# Redesigning a minibinder against a YigZ family protein

The surface covered by the binder is built around an exposed target strand rich in arginine and small polar residues, flanked by loops and parts of helices. It offers positive charge, backbone groups free to pair with another strand, and only small nonpolar patches. The target is a YigZ family protein from Actinomycetota, and the sequence shown may be one domain of it.

The binder is an 81-residue minibinder. Its third strand lies along the target strand, and its first helix covers neighbouring ground. Every structure and every shift in binding described here was computed, not measured at the bench.

Target sequence: MSRPDVSADPLDTVAAPVRVESEVKGSRFIGDLVPVVDLAAADAAIVAARREFSDARHHCTALVIGPDGARQRSNDDGEPSGTAGAPMLAVLRGARLTDVVVVVTRYFGGTLLGTGGLARAYGGAVTDAVAAATRLRRRTVRRVAVHTRHEDAGRLEHRLRIWAGARGQVEVAPGTYDAEGARFELALLPEASDALHTLLAEDGGAVHLDELGTALRRSPVDGA

Starting binder, the first template: ELSLSEKAQEFQKELGEALKDVLIENDIGKQGVGLSMDIDLKNKEIEITFYAKDPEEAKKKIEEIAEKFKEFMKIRVVELN

Predicted structure:
Amino acid sequence: MSRPDVSADPLDTVAAPVRVESEVKGSRFIGDLVPVVDLAAADAAIVAARREFSDARHHCTALVIGPDGARQRSNDDGEPSGTAGAPMLAVLRGARLTDVVVVVTRYFGGTLLGTGGLARAYGGAVTDAVAAATRLRRRTVRRVAVHTRHEDAGRLEHRLRIWAGARGQVEVAPGTYDAEGARFELALLPEASDALHTLLAEDGGAVHLDELGTALRRSPVDGA
Amino acid sequence: ELSLSEKAQEFQKELGEALKDVLIENDIGKQGVGLSMDIDLKNKEIEITFYAKDPEEAKKKIEEIAEKFKEFMKIRVVELN
């Protein structure tokens, strides 16, 4: 395999920050999984966690950034080598997540966990955070422009927006107008193509479709 | 054949195993002792930052393991004082 495979499954991100807590032999672990657009945002999230929990000795981190997850980082932050950041990063990779940072803050509880115990606790905190997160999947959308006459524009726009509001499968941009009529740009998931065709046929007006290409869009993943 | 991401993960695993008793004196007495890793798969680079009571021994072990993976990734080792 000598080139990127465009058929490879895209990586997901998460819709919103998630915080989980766990306790192992008196030690308290607070896991913060945060969506971030770049390394600067990830660093800011780490700083925020350190500030919020400034009395904790360890703020261990892992992150994956980029559409292909090419930038990755782990940090044990004073835990024994390989017991925190690496297990945390392994969970993010196994969950196929990108554009995320996770910070696990630990308060020592008086009982040493050993290296195996720490690895399980740090990895487990991230597993719990991922399980609690709402995933966003990047999907290819079809971009089209629908052209119609002025006399049909109001009816068509109303129907398009009702259709888009009922489902997360299509976005409709604000309409634009010229001497020929109205133009509505749509971005739709593949499964919405038949519904668009039906909607336009039922509208009965004269319409013209222009293909504008494709783009990537994040959408919720059911049950993720 | 393993992807670059999988090779980086393999390197990270081997490094952790090799260094488990070298880098960290203990977490009670020395805050910030440990290992951090910055992986850039696009540029095929890994940067390792470490703290150790015996930095020479730790660096030697890190470089020995890095040698096994140099054909896949450029590996830089940074010691924090």
């Amino acid at each position: 395999m000598s080139r990127p495979d465009v058929s490879a499954d895209p990586l997901d991100t998460v819709a919103a920050p998630v915080r989980v807590e766990s306790e192992v032999k008196g030690s308290r672990f607070i896991g913060d999984l945060v969506p971030v657009v770049d390394l600067a945002a990830a660093d800011a999230a780490i700083v925020a966690a350190r500030r919020e929990f400034s009395d904790a000795r360890h703020h261990c981190t892992a992150l994956v950034i980029g559409p292909d997850g090419a930038r990755q980082r782990s940090n044990d932050d004073g835990e024994p080598s390989g017991t925190a950041g690496a297990p945390m990063l392994a969970v993010l990779r196994g969950a196929r997540l990108t554009d995320v940072v996770v910070v696990v803050t630990r308060y020592f509880g008086g009982t040493l966990l050993g290296t195996g115990g720490l690895a399980r606790a740090y990895g487990g905190a991230v597993t719990d955070a991922v399980a609690a997160a709402t995933r966003l999947r990047r999907r290819t959308v079809r971009r089209v422009a629908v052209h119609t006459r002025h006399e049909d524009a109001g009816r068509l726009e109303h129907r398009l927006r009702i259709w888009a509001g009922a489902r997360g499968q299509v976005e409709v941009a604000p309409g634009t107008y010229d001497a020929e009529g109205a133009r509505f740009e749509l971005a739709l998931l593949p499964e919405a193509s038949d519904a668009l065709h039906t909607l336009l046929a039922e509208d009965g007006g004269a319409v013209h479709l222009d293909e504008l290409g494709t783009a990537l869009r994040r959408s919720p993943v059911d049950g993720a | 054949e393993l992807s670059l991401s999988e090779k980086a993960q393999e390197f990270q695993k081997e490094l952790g195993e090799a260094l488990k008793d070298v880098l960290i004196e203990n977490d009670i007495g020395k805050q910030g002792v440990g290992l951090s890793m910055d992986i850039d798969l696009k540029n095929k680079e890994i940067e390792i930052t470490f703290y150790a009571k015996d930095p020479e021994e730790a660096k030697k072990k890190i470089e020995e393991i890095a040698e096994k993976f140099k054909e896949f990734m450029k590996i830089r080792v940074v010691e924090l004082n």

Each design below was compared with the template, the best version so far. Substitutions always refer to the binder.

## L41R

L41 sits in the loop after strand 3. In the template its backbone paired with that of the target's A70, and its side chain packed against the same residue. The L41R change was predicted to hurt binding badly, so the template stayed as it was. The model gave R41 no reliable placement. A likely reason is that a long, charged side chain is a poor match for small, nonpolar A70.

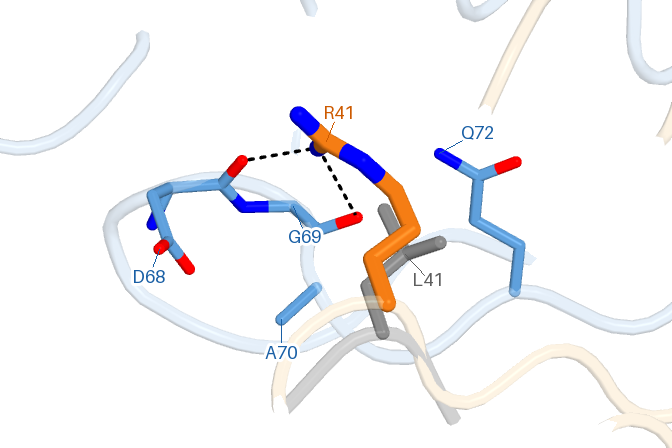
Close-up of L41R, with the old side chain in gray, the new one in orange and target residues D68, G69, A70 and Q72 in blue. These views use one predicted model apiece and draw its polar contacts as dashes; a bond that most other predictions lack is treated as absent in the text.

## D40S

D40, near the end of strand 3, packed against the target's R71. Checked in silico, D40S looked like a binder downgrade, and the template was kept. S40 made only slight contact with A70 and R71, although the binder's S36 gained a hydrogen bond to the backbone of S74. Serine carries no charge, so the probable cost was a negative group beside an arginine.

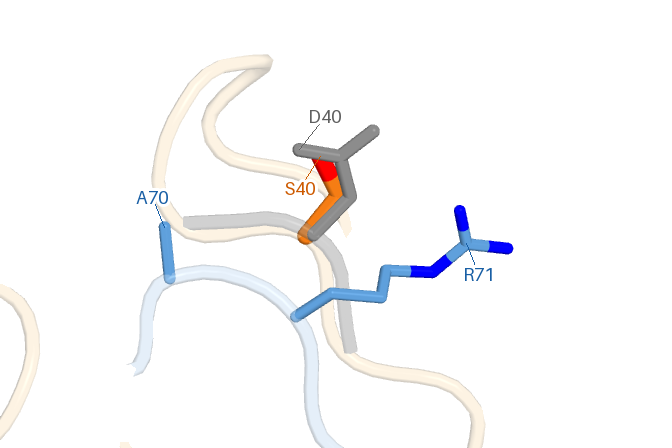
Close-up of D40S beside target residues A70 and R71.

## L19I + I28F + M37R + K42R

Four substitutions came together. L19 (helix 1) lightly touched the target's S81, I28 (a loop) grazed R57, and K42 (a loop) grazed A70. M37, in strand 3, paired through its backbone with S74. Following the four changes, predicted binding to the target was greatly reduced, and the template did not change.

Several contacts were gained: F28 packed on F108 and its backbone bonded to H58, R37 formed a salt bridge with D76 and a hydrogen bond to S74, R42 formed a salt bridge with D68, and S5 bonded to R93. But Q12 lost its contacts with S74 and A86, and L23 lost its packing on S81. Those losses may have outweighed the gains; no single substitution can be blamed.

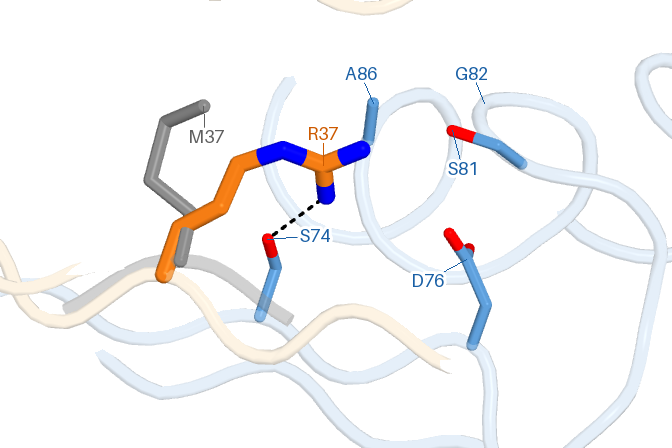
Close-up of M37R with target residues S74, D76, S81, G82 and A86.

## Q12K + I28A + D38E + D40V

Q12, in helix 1, hydrogen-bonded to the target's S74 and packed on A86. D38, in strand 3, held salt bridges with R71 and R73; D40 packed on R71, and I28 grazed R57. Together, these substitutions probably impair binding severely, according to the prediction, and the template was retained. None of the four new residues was placed with confidence. Q12K adds positive charge and D40V removes negative charge, both plausibly unwelcome near so many arginines, but their effects cannot be separated.

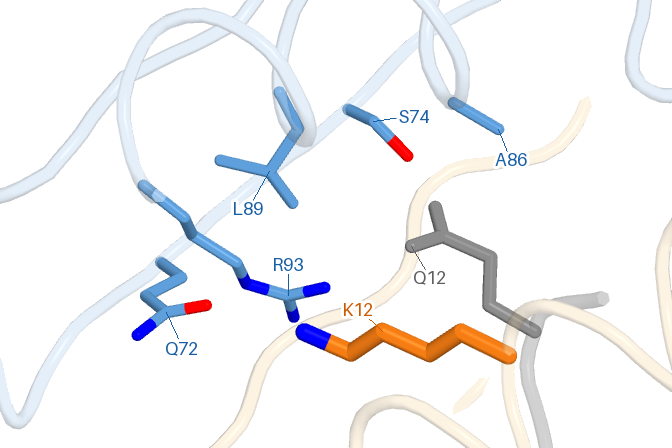
Close-up of Q12K, laid onto the earlier design's pose, with target residues Q72, S74, A86, L89 and R93.

## E1M + I28E

E1, at the start of the chain, had no steady contact with the target, and I28 only grazed R57. The E1M + I28E change was predicted to help binding, and this design became the new template. The contacts do not clearly explain why: neither M1 nor E28 settled against the target, while L19 gained packing on S81 and L23 lost it. A negative charge at 28 may suit the nearby arginines, but E1M was not tested apart from it.

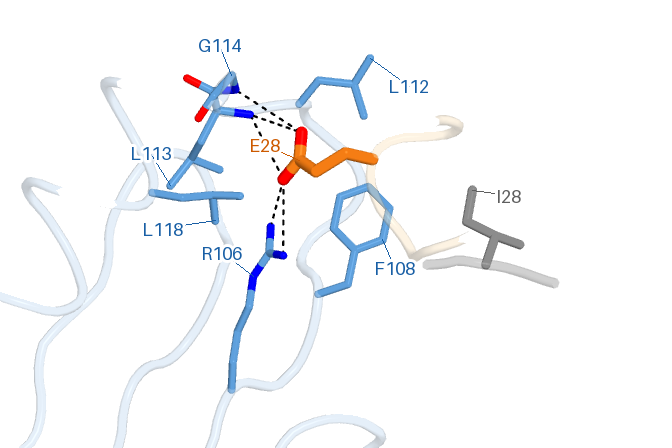
Close-up of I28E, with the old binder laid onto the new pose, and target residues R106, F108, L112, L113, G114 and L118.

## E6P + S36A

E6, in helix 1, did not touch the target, whereas S36, in strand 3, packed on N75. Checked in silico, the pair looked like a binder downgrade, so the template carried on unchanged. A36 still packed on N75, and L4 even gained packing on R93. The contacts therefore do not account for the loss. Proline tends to disturb helices, which makes E6P a suspect, but S36A was not cleared.

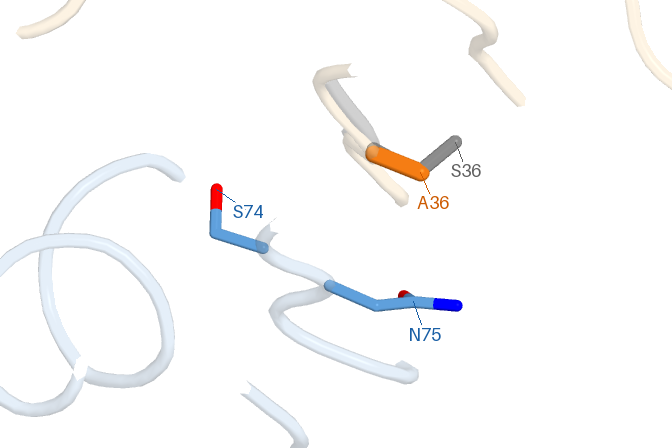
Close-up of S36A with target residues S74 and N75.

## N26D + L35D + D38P + Y51F

N26 (a loop) and Y51 (strand 4) made no steady contact. L35, in the loop before strand 3, paired through its backbone with the target's D76 and packed on S81, while D38 held its salt bridges with R71 and R73. Following these four substitutions, predicted binding was greatly reduced, and the template stood.

P38 merely brushed Q72 and R73, with both salt bridges gone. D35 kept its pairing with D76 and gained a backbone bond to N75, but lost the packing on S81 and put its charge close to D77. D26 brushed L112, F51 touched nothing, and L23 gained packing on P80. Lost attraction at 38 and repulsion at 35 are both reasonable explanations, though the design cannot rank them.

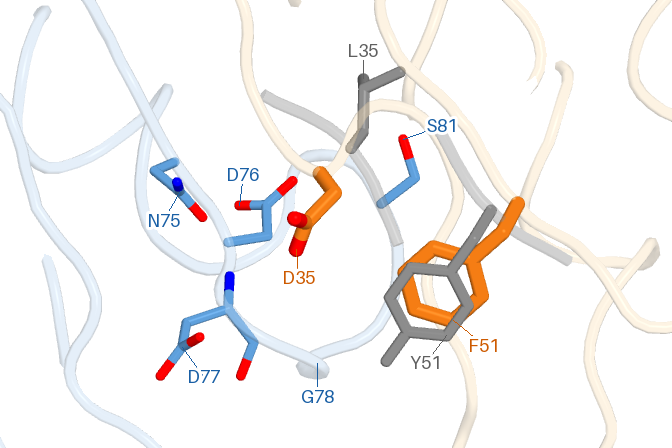
Close-up of L35D and Y51F with target residues N75, D76, D77, G78 and S81.

## S36M

This design changed S36 alone, the strand 3 residue that packed on the target's N75. S36M probably makes no difference to binding, by this prediction, and the template was not replaced. M36 packed on N75 just as serine had. The longer side chain was evidently tolerated in the model, without a contact that would suggest a gain.

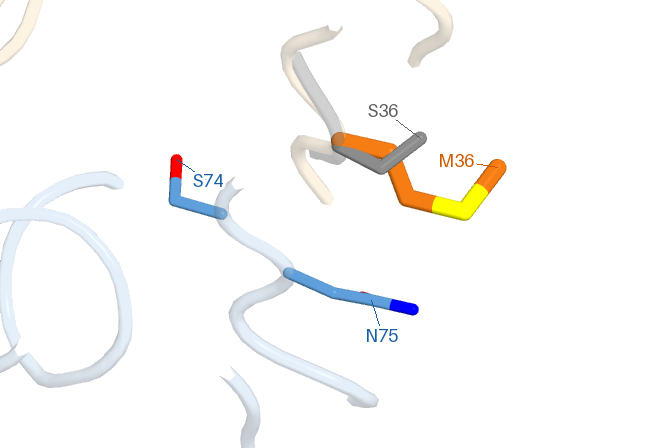
Close-up of S36M with target residues S74 and N75.

## S36M + F69Y

Here S36M was joined by F69Y in helix 2, where F69 made no steady contact with the target. The combined change was predicted to be neutral for binding, and the template remained in place. M36 now packed on R73 as well as N75, but L35 lost its packing on S81, and Y69 stayed clear of the target. The gain and the loss may roughly have cancelled.

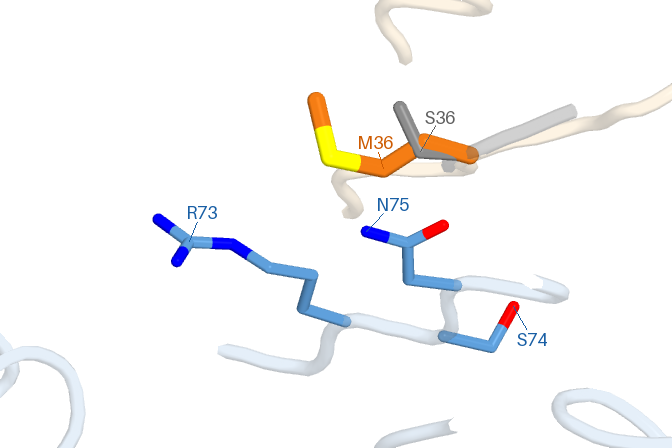
Close-up of S36M, from the design that also carries F69Y, with target residues R73, S74 and N75.

## S5D + L41G

S5, in helix 1, lightly touched the target's Q72 and R93; L41 both paired with and packed on A70. Checked in silico, the two substitutions looked like a binder downgrade, and the template was kept. G41 held the backbone pairing but lost the packing, and D5 touched only what S5 had. S36 gained a bond to the backbone of S74, and D40 a salt bridge with R71. Glycine has no side chain to cover A70, which may be the cost, though S5D could have contributed.

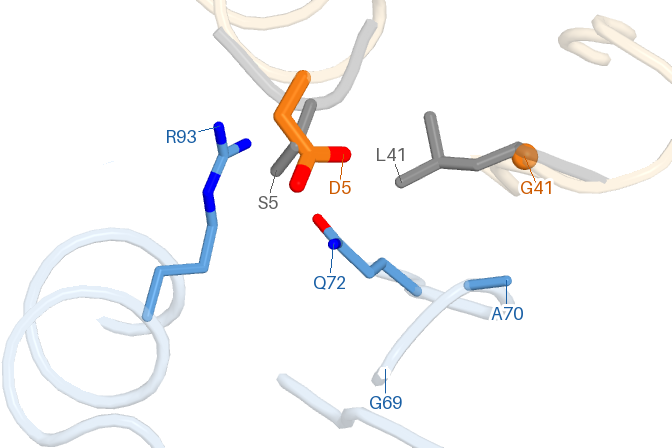
Close-up of L41G and S5D with target residues G69, A70, Q72 and R93.

## M37K

M37 paired through its backbone with the target's S74. Following M37K, predicted binding was reduced, so the template was not updated. K37 kept the pairing, but Q12 lost its packing on A86. A positive charge is probably a poor choice on a surface already crowded with arginines.

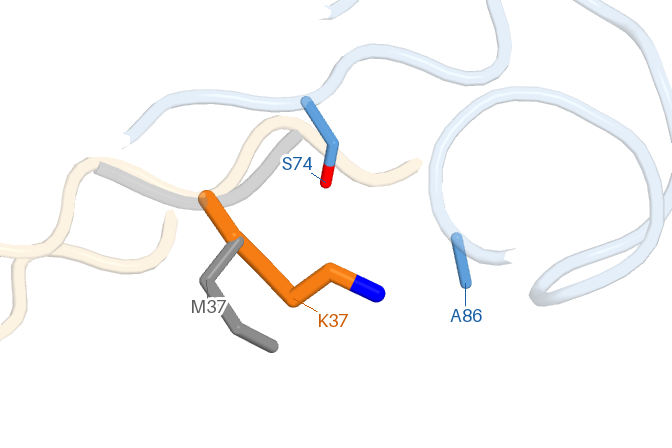
Close-up of M37K with target residues S74 and A86.

## Q12L

Q12 combined a hydrogen bond to the target's S74 with packing on A86. Q12L probably impairs binding, the model suggested, and the template stayed. L12 kept the packing but not the hydrogen bond, which a leucine side chain cannot make. That lost polar contact is the likeliest reason.

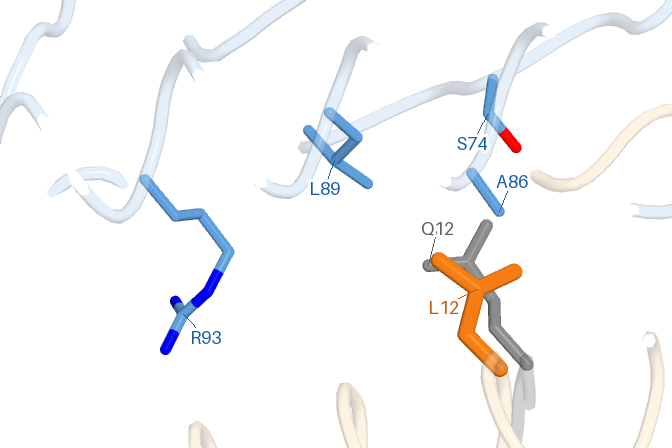
Close-up of Q12L with target residues S74, A86, L89 and R93.

## G16S + Y51H

G16, in helix 1, lightly touched the target's S81 and G82, and Y51 touched nothing steadily. The G16S + Y51H change was predicted to be neutral for binding, leaving the template in place. S16 made the same light contacts as glycine, and H51 stayed clear of the target. E28 gained packing on F108, with no predicted benefit overall.

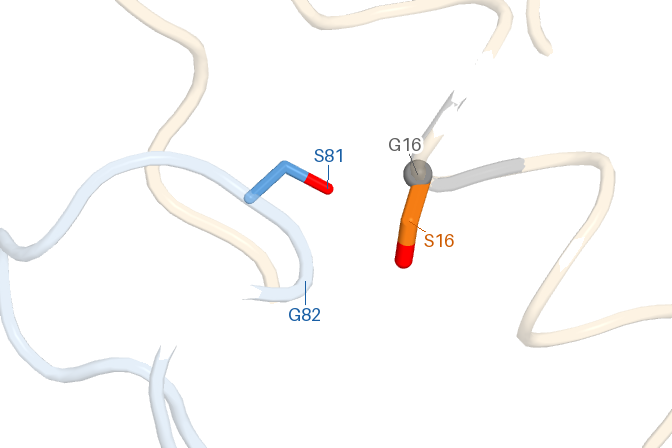
Close-up of G16S with target residues S81 and G82.

## D27E + D38E

D27 (a loop) had no steady contact, while D38 bridged the target's R71 and R73. Checked in silico, this pair looked like a wash, and the template was unchanged. E27 formed a salt bridge with R106 and packed on F108; E38 kept both salt bridges and also packed on R73. Both substitutions preserved the negative charge, which fits the lack of harm, but the extra contacts brought no predicted gain.

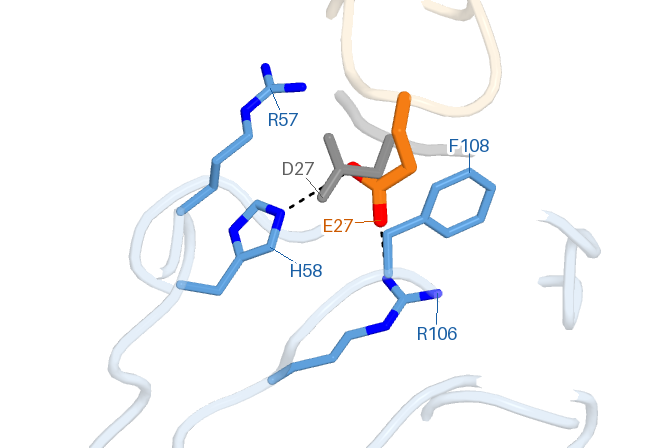
Close-up of D27E with target residues R57, H58, R106 and F108.

## E28D + L35I + M37H + L41E

E28 had no steady contact. L35, M37 and L41 paired through their backbones with the target's D76, S74 and A70, and L35 and L41 also packed on S81 and A70. Following the four substitutions, predicted binding was greatly reduced, and the template held.

All three pairings survived. E41 still packed on A70 and added a salt bridge with R93 and a hydrogen bond to Q72, while S36 bonded to the backbone of S74. I35 lost the packing on S81, and D28 made no steady contact. The contacts do not explain so large a drop, nor show which substitution caused it.

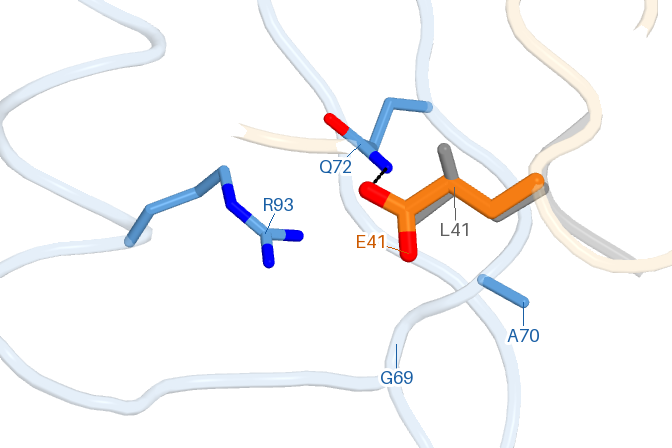
Close-up of L41E with target residues G69, A70, Q72 and R93.

## S3T + G16D + E25N + S36M

S3 (a loop) and E25 (strand 1) had no steady contact, G16 lightly touched the target's S81 and G82, and S36 packed on N75. This combination probably improves binding, by the model's estimate, and it became the new template. D16 packed on G82 and hydrogen-bonded to its backbone. M36 packed on R73 and N75, T3 brushed the target's D5, and N25 touched nothing. The new polar contact at 16 is a plausible source of the gain, especially as S36M alone had looked neutral, but the substitutions were not separated.

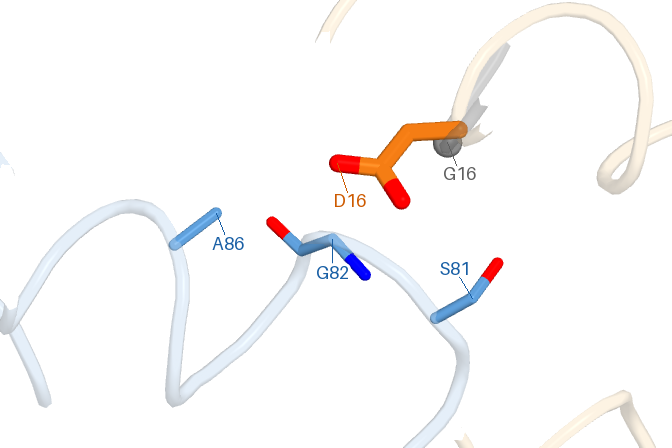
Close-up of G16D with target residues S81, G82 and A86.

## F11L

F11, in helix 1, made no steady contact with the target. The F11L change was predicted to help binding, and the design became the template. L11 did not touch the target either. Elsewhere, D27 gained packing and a salt bridge with R57, while E28 came close to the like-charged E79. The new salt bridge may have helped, but the contacts do not show how a change at 11 produced it.

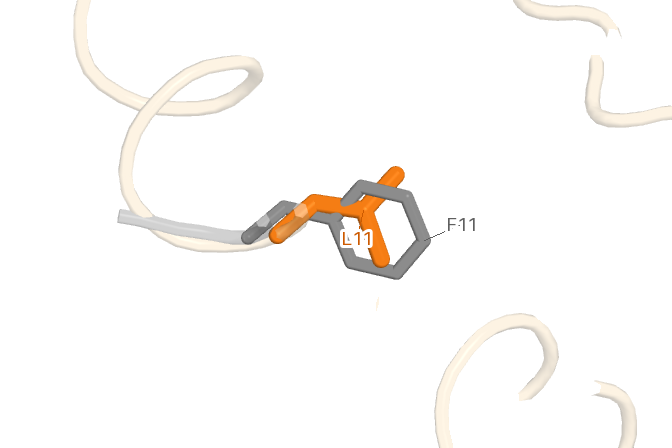
Close-up of F11L, where no target residue is close enough to be drawn.

## The final design

The last template was the best design overall, predicted to bind far better than the start. It carries E1M, S3T, F11L, G16D, E25N, I28E and S36M.

Final binder sequence: MLTLSEKAQELQKELDEALKDVLINNDEGKQGVGLMMDIDLKNKEIEITFYAKDPEEAKKKIEEIAEKFKEFMKIRVVELN

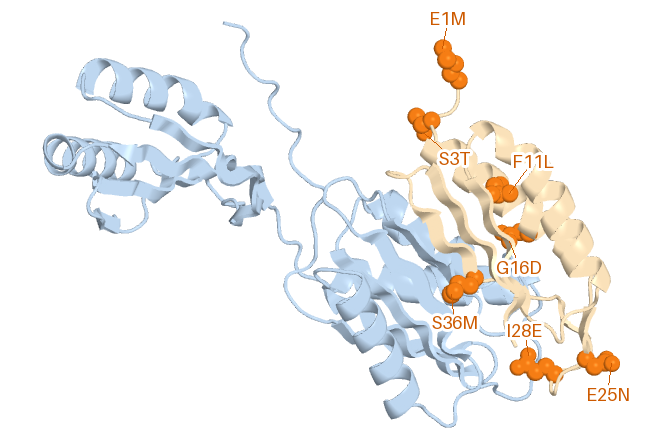
The whole final complex, with the target in pale blue, the binder in pale orange and side chains that differ from the start as orange spheres.

## What this target wants from a binder

The predictions favor a strand that pairs with the target's own strand and carries negative charge toward its arginines. D38 and D40 do this against R71 and R73. Glutamate at 38 appeared tolerable alongside D27E, whereas uncharged serine at 40 was predicted to weaken binding.

Position 41 favors leucine, nonpolar and able to cover A70; arginine alone looked much worse, and glycine and glutamate fared poorly in combinations. Position 12 favors glutamine, which both packs and hydrogen-bonds. Position 37 favors methionine over lysine, and designs with arginine or histidine there also did badly, though in company. Position 36 accepts serine or methionine.

Aspartate at 16 and glutamate at 28 are promising, but each arrived with other substitutions. Leucine at 35 is the cautious choice, since its replacements were tested only in poor combinations. Leucine at 11 was predicted to help without touching the target, a reminder that contacts alone do not explain everything.

Above all, the predictions advise against adding positive charge beside the arginines, removing the acids that face them, or trading away the packing on A70.